Student: The target is a bacterial type II toxin-antitoxin system RelE/ParE family toxin.

Target sequence: MPETTIHFFREDDGTVPFNEWLEELAQQNPKVRNKCLTYLRHLQREGHELRRPTADLLRDGIYELRPSYQGVNYRILYGFAGQGLVVVSHGITKEKRVPPAEIENAVARLAAYRKDPKRHSYPMDVLDE

Starting minibinder: RREKARELYSKLNDDEKERFKRFMEKRGFDFDTLDEALADPGDVELFLALLDQFKEALREENN

Co-folded model of the target and the binder:
Amino acid sequence: MPETTIHFFREDDGTVPFNEWLEELAQQNPKVRNKCLTYLRHLQREGHELRRPTADLLRDGIYELRPSYQGVNYRILYGFAGQGLVVVSHGITKEKRVPPAEIENAVARLAAYRKDPKRHSYPMDVLDE
Amino acid sequence: RREKARELYSKLNDDEKERFKRFMEKRGFDFDTLDEALADPGDVELFLALLDQFKEALREENN
């Protein structure tokens, strides 16, 4: 059973915004980080078939994973960069709706990834549970 | 979906339930009661998927 490949977007300076966000969450509550990773593993298995309530399409090819913990809603913004390939742009803590600026940021990151995948990739499998 | 999750979980014996809780803990799901595990609708979907994975792991272990 082929799983979807998941890469995290990597900036030109080598930083990985999603990893930074996960570290911030873990410092506040380690369980939230683990839950986000579990949702990502589920996305890895399901790929394009993942839907509400776990994931949804925002716009412009950007999707959101929808983990929550103790009433706080988190969103992980991602898109598809080829058959069987997901690129995670970054994560946010959501109040009412995903701000349009965050969606625009994700669109730009996906575009940058497509132009130079080797420069902008950080494979999810590098992270251990 | 919650009722399906409850039904499938109830088919595990006590030892399997304890092992499933440890399996879930490694994956970021830490719960004392089933109601806690199933409170968030998205979590229900993950619970079902993870239970399937756990049951497959049990079958492989027993073969």

None of these binders has been made or tested; all structures and binding effects are predictions.

The first variant combines L50->F and Q53->A. In the binder's fourth helix, L50 rests against target T38, and Q53 against target R45. What happens?

Tutor: Predicted affinity falls sharply. No reliable binding pose emerges, so contacts cannot explain the loss or separate the edits. The start remains the running best.

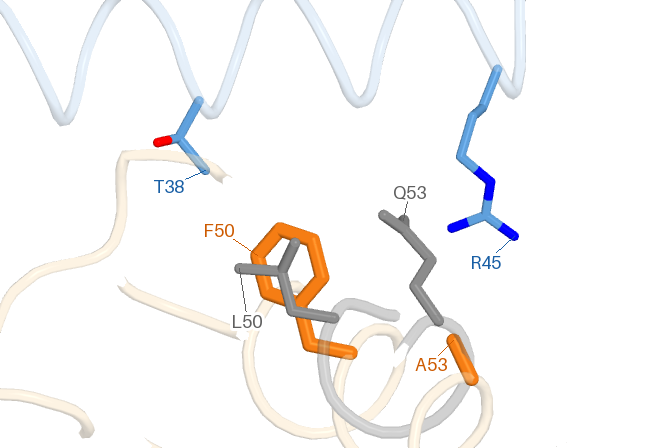
L50->F and Q53->A, with old side chains in gray, new ones in orange, and target T38 and R45 in blue. Each close-up shows one of several predicted models, with close polar atoms joined by dashes; the text follows the consensus of the predictions, so the two can differ.

Student: What about L46->V with Q53->E? L46, in the same helix, touches target T38, Y39 and H42, while Q53 meets R45.

Tutor: This variant is predicted to bind better and becomes the running best. V46 keeps target Y39 and H42 but leaves T38, and E53 only grazes R45. Binder G42 gains a backbone hydrogen bond to target T54, while binder E45 loses target P53. The smaller valine may let the helix settle differently, though neither edit is isolated.

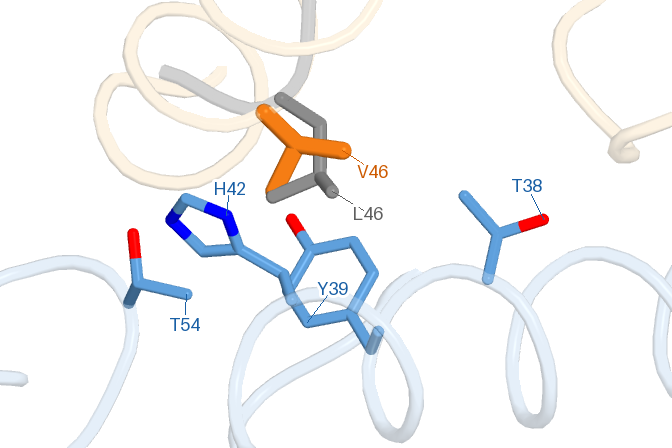
L46->V beside target T38, Y39, H42 and T54.

Student: And G42->A? This glycine, early in that helix, hydrogen-bonds through its backbone to target Y39 and T54.

Tutor: Predicted affinity rises, and A42 is carried forward. Both bonds remain, and the alanine now packs against Y39. Its methyl group probably fills a small gap, and alanine also favors a helix more than glycine does.

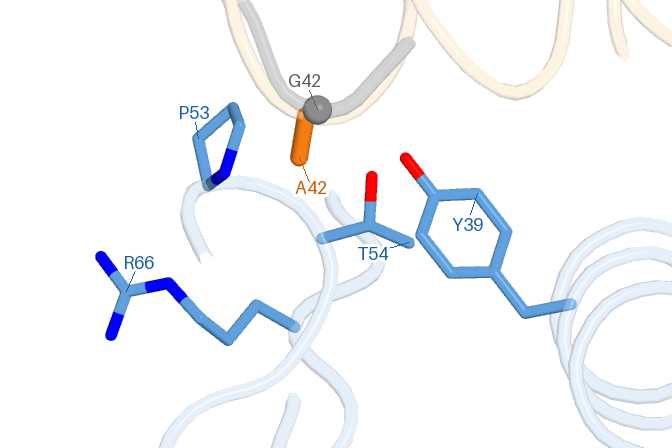
G42->A among target Y39, P53, T54 and R66.

Student: Next is R27->Q with L50->Y. Both old residues lean on target T38, and R27, in the second helix, also makes a backbone hydrogen bond to it.

Tutor: The pair is predicted to impair binding severely. Q27 makes backbone bonds to target T38 and R41 but stops packing against T38, while Y50 touches T38 and R45. Among other shifts, binder D30 loses its salt bridge to target K31 and its hydrogen bond to Y69. Those losses may outweigh the gains.

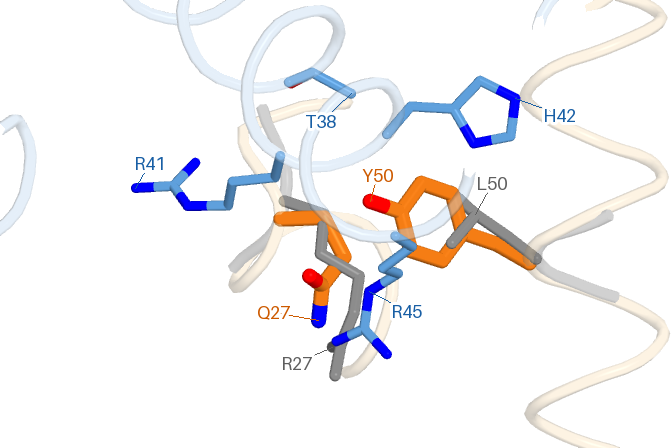
R27->Q and L50->Y near target T38, R41, H42 and R45, with the old binder laid onto the new pose.

Student: What does L50->S do alone, at that contact with target T38?

Tutor: Predicted affinity falls. Serine makes no lasting target contact, although binder R27 and F29 gain contacts with target K35 and T38, respectively. A small polar side chain probably cannot replace leucine's hydrophobic packing.

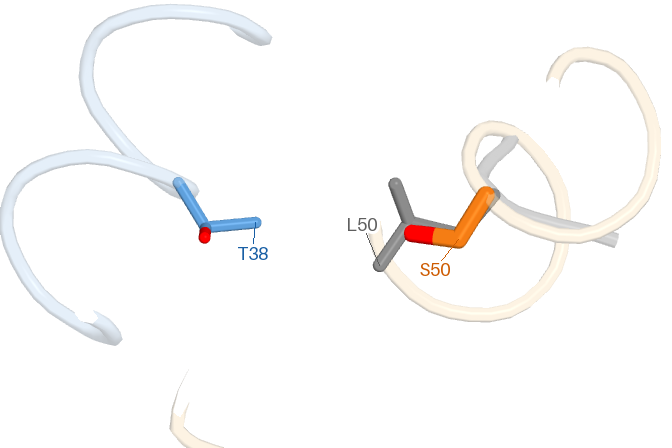
L50->S beside target T38.

Student: In the running best, E53 has no steady partner on the target. How does E53->I fare?

Tutor: It is predicted to improve binding, so I53 joins A42 and V46. Isoleucine lies against target R45, plausibly along the hydrocarbon part of its side chain. Binder E45 also regains target P53, while binder L50 slips away from target T38.

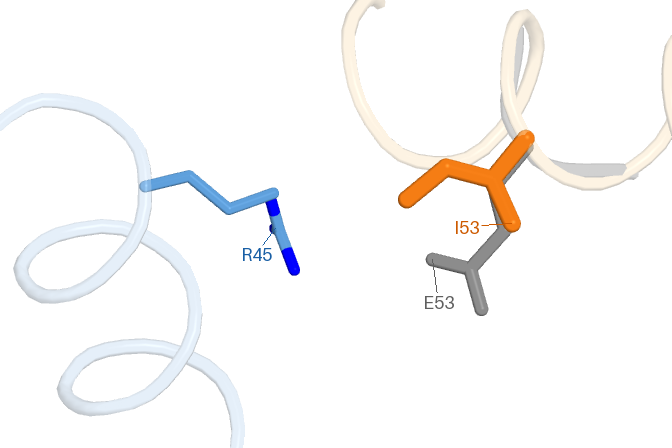
E53->I beside target R45.

Student: How about G28->Q with P41->Y? Loop residue G28 skims target K31, N34, K35 and Y69, and P41 opens the fourth helix against target P53.

Tutor: The variant is predicted to bind far worse, and its placement is too uncertain to read contacts from. Glycine and proline both shape the backbone, so either replacement could distort the binding face.

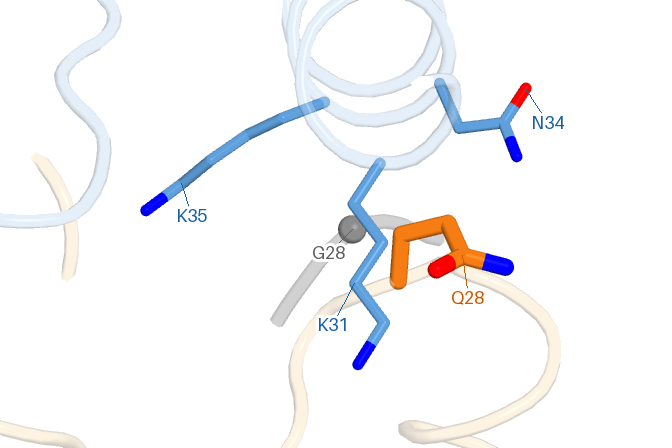
G28->Q near target K31, N34 and K35.

Student: And E18->A, at a second-helix position without steady target contact?

Tutor: Predicted affinity is about the same. Alanine does not engage the target either, which probably explains it. E18 stays.

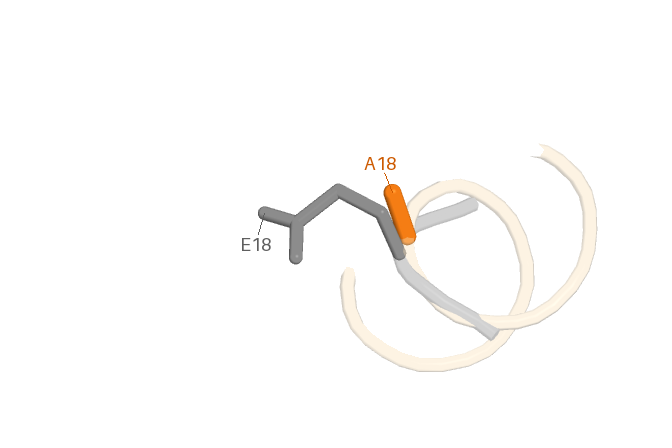
E18->A, with no target residue close enough to draw.

Student: Suppose R27->S comes with V46->L. R27 has its packing and backbone bond at target T38, and V46 touches target Y39 and H42.

Tutor: Predicted affinity falls steeply. S27 keeps both contacts, and binder L46 and L50 reach T38 again. However, binder A42 loses its bond to target T54 while gaining P53, and binder I53 leaves target R45. The T54 bond first appeared alongside valine, so leucine may shift the helix, but serine could contribute too.

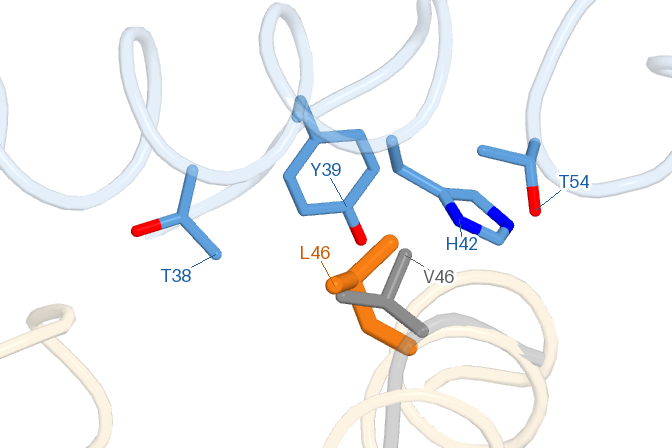
V46->L beside target T38, Y39, H42 and T54.

Student: Binder D43, in the fourth helix, forms a salt bridge with target K35 and bonds to Y39 through both backbone and side chain. What follows from D43->Y?

Tutor: It is predicted to impair binding greatly, leaving no dependable pose. Bulky, neutral tyrosine cannot form that salt bridge, so the edit probably removes an anchor.

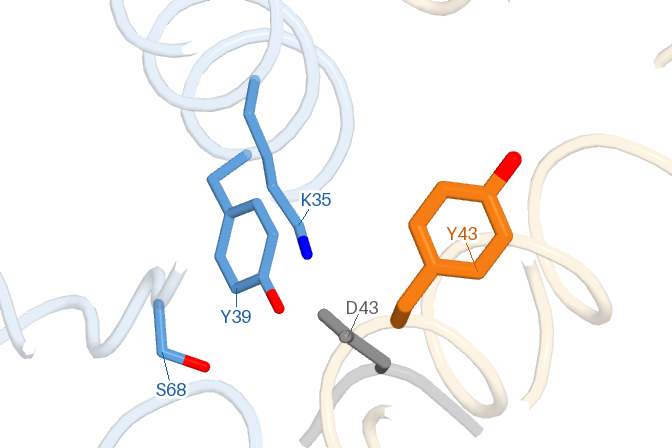
D43->Y near target K35, Y39 and S68.

Student: What about N13->T, at a loop position with no regular target partner?

Tutor: Predicted binding is essentially unchanged, and N13 stays. Threonine finds no partner either, as expected away from the interface.

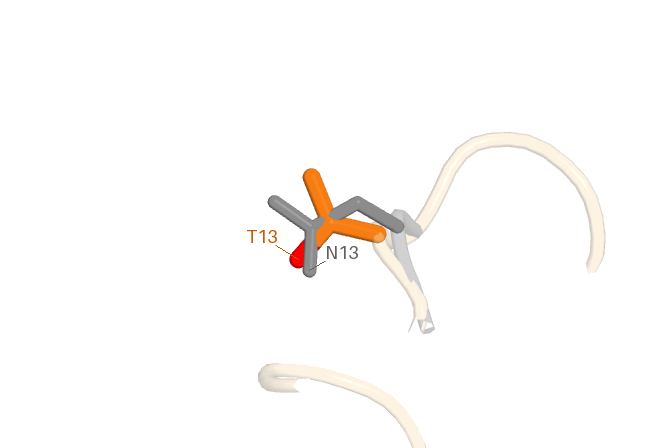
N13->T, with no target residue within drawing range.

Student: Now R27->D with A42->H. R27 sits against target T38, and A42 against target Y39 and T54, each with backbone bonds too.

Tutor: Together they are predicted to bind much worse. D27 hydrogen-bonds to T38 but loses the packing and backbone bond. Binder H42 keeps its backbone bonds, moves its packing to target P53 and R66, and bonds to R66's backbone. Binder E45 loses P53. Histidine may be too large for alanine's niche, though the aspartate could be responsible as well.

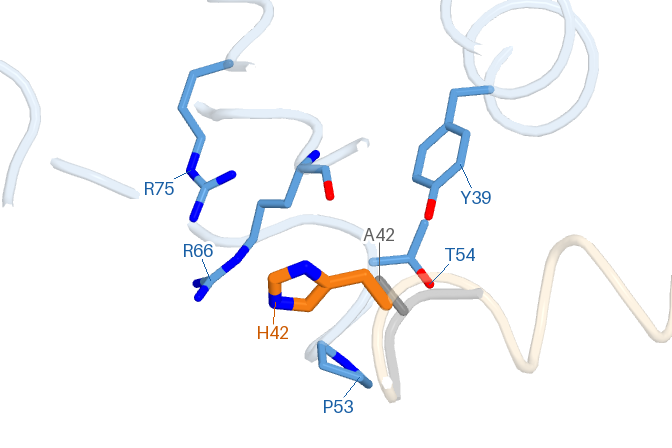
A42->H among target Y39, P53, T54, R66 and R75.

Student: And D30->Y with D43->Y? Loop residue D30 packs and pairs its charge with target K31 and bonds to Y69, while D43 holds target K35 and Y39.

Tutor: Predicted affinity falls a long way, with no trustworthy pose. Removing the partners of two lysines is a likely cause. Since D43->Y alone is already so damaging, the cost of D30->Y remains unknown.

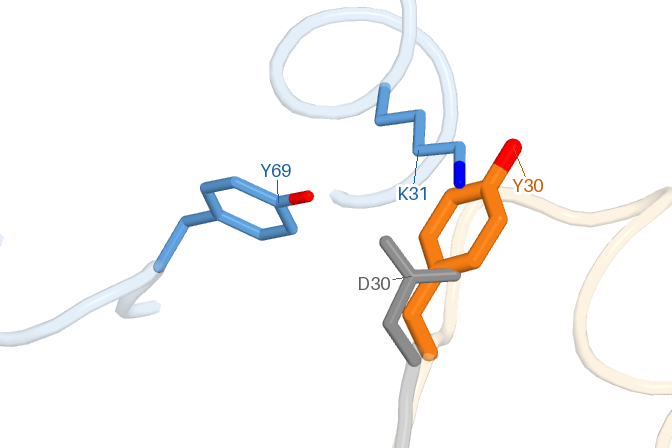
D30->Y near target K31 and Y69, with the variant laid onto the earlier design's pose.

Student: What of F23->Y with E56->Q, in the second and fourth helices? Neither old residue consistently touches the target.

Tutor: Predicted affinity holds roughly level, so the running best stands. Neither new residue engages the target. Binder D30 loses its packing against target K31 but keeps the salt bridge, which may be enough.

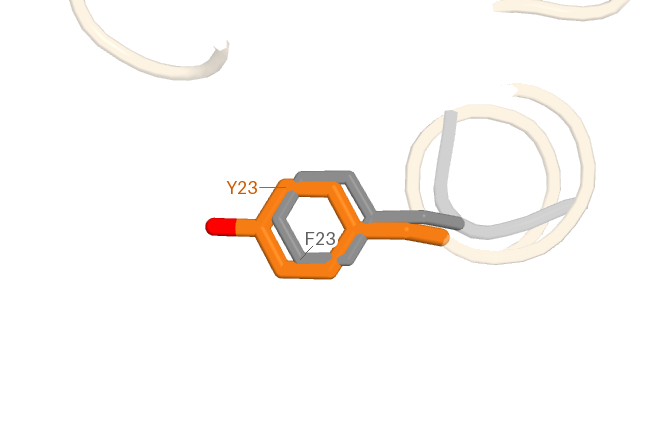
F23->Y, with no target residue near enough to show.

Student: How does R27->Y do alone, given arginine's packing and backbone bond at target T38?

Tutor: It is predicted to bind worse. Tyrosine preserves both contacts, but binder E45 and I53 lose target P53 and R45, respectively. The local contacts do not explain the result; the ring may alter how the whole binder sits.

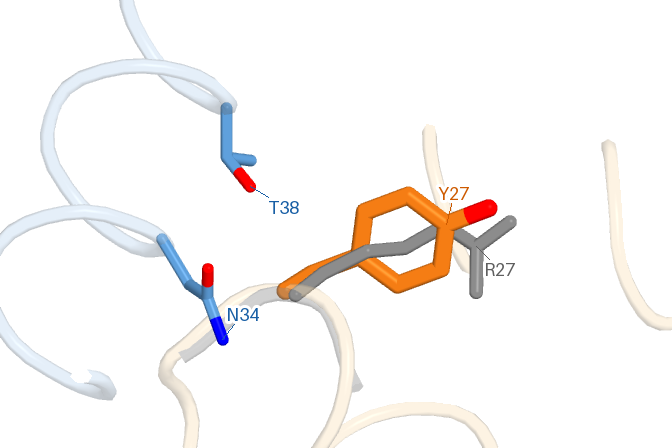
R27->Y beside target N34 and T38.

Student: Binder L50 now only brushes target T38 and R45. What happens with L50->G?

Tutor: There is a large fall in predicted affinity. Glycine has no steady target contact, and binder E45 and I53 again lose their partners. Leucine probably supports the helix that presents them, which would fit flexible glycine costing more than serine did earlier.

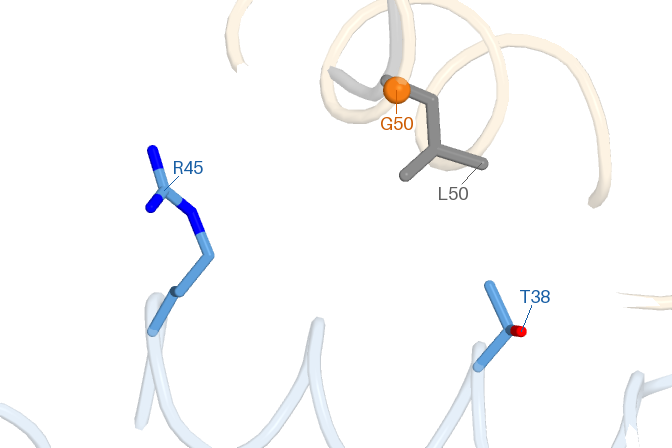
L50->G near target T38 and R45.

Student: And F29->E? This loop phenylalanine lies against target K35.

Tutor: The edit is predicted to impair binding. E29 still touches K35 and adds a salt bridge to it, and binder E25 forms another with target K31. But binder D30 loses its packing against K31, and binder A42 loses its backbone bond to target Y39 while picking up P53. The added charge pairs apparently do not repay the loss of the ring and these contacts.

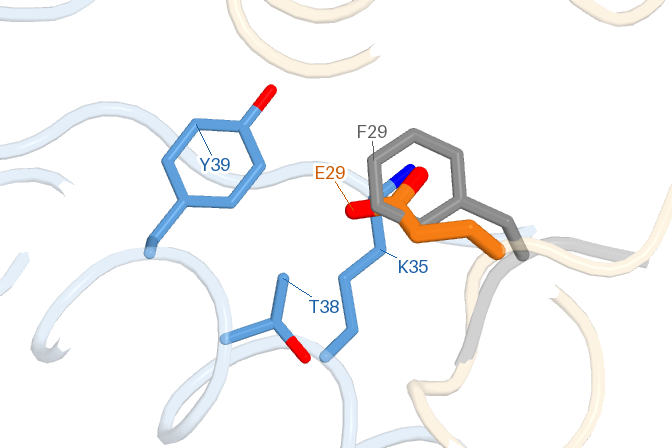
F29->E near target K35, T38 and Y39.

Student: Which design is best overall?

Tutor: The one carrying G42->A, L46->V and Q53->I. It is predicted to bind far better than the start, with a confidently modelled interface.

Its sequence: RREKARELYSKLNDDEKERFKRFMEKRGFDFDTLDEALADPADVEVFLALLDIFKEALREENN

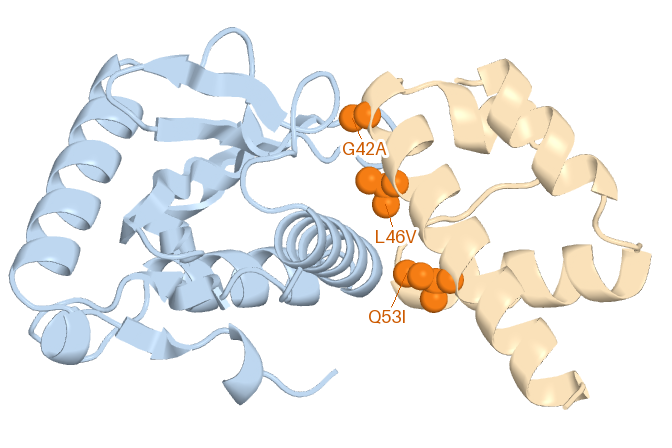
The final complex, with the target pale blue, the binder pale orange, and side chains that differ from the start as orange spheres.

Student: So what does this target want from a binder?

Tutor: The predictions favor compact hydrophobic residues along the binder's fourth helix: alanine at 42 against target Y39 and T54, isoleucine at 53 against target R45, and probably valine at 46 against target Y39 and H42, though that position never changes alone. They also favor aspartate at 43 for target K35 and Y39.

Around these, the best design keeps R27 on target T38, F29 on target K35, D30 with target K31 and Y69, D40 bonded to target S68, and P41 and E45 on target P53. Leucine is favored at 50 despite little direct contact.

The predictions argue against tyrosine at 27 or 43, glutamate at 29, and serine or glycine at 50. Bulkier residues at 28, 41, 42 and 50 are suspect too, but only on the evidence of paired edits.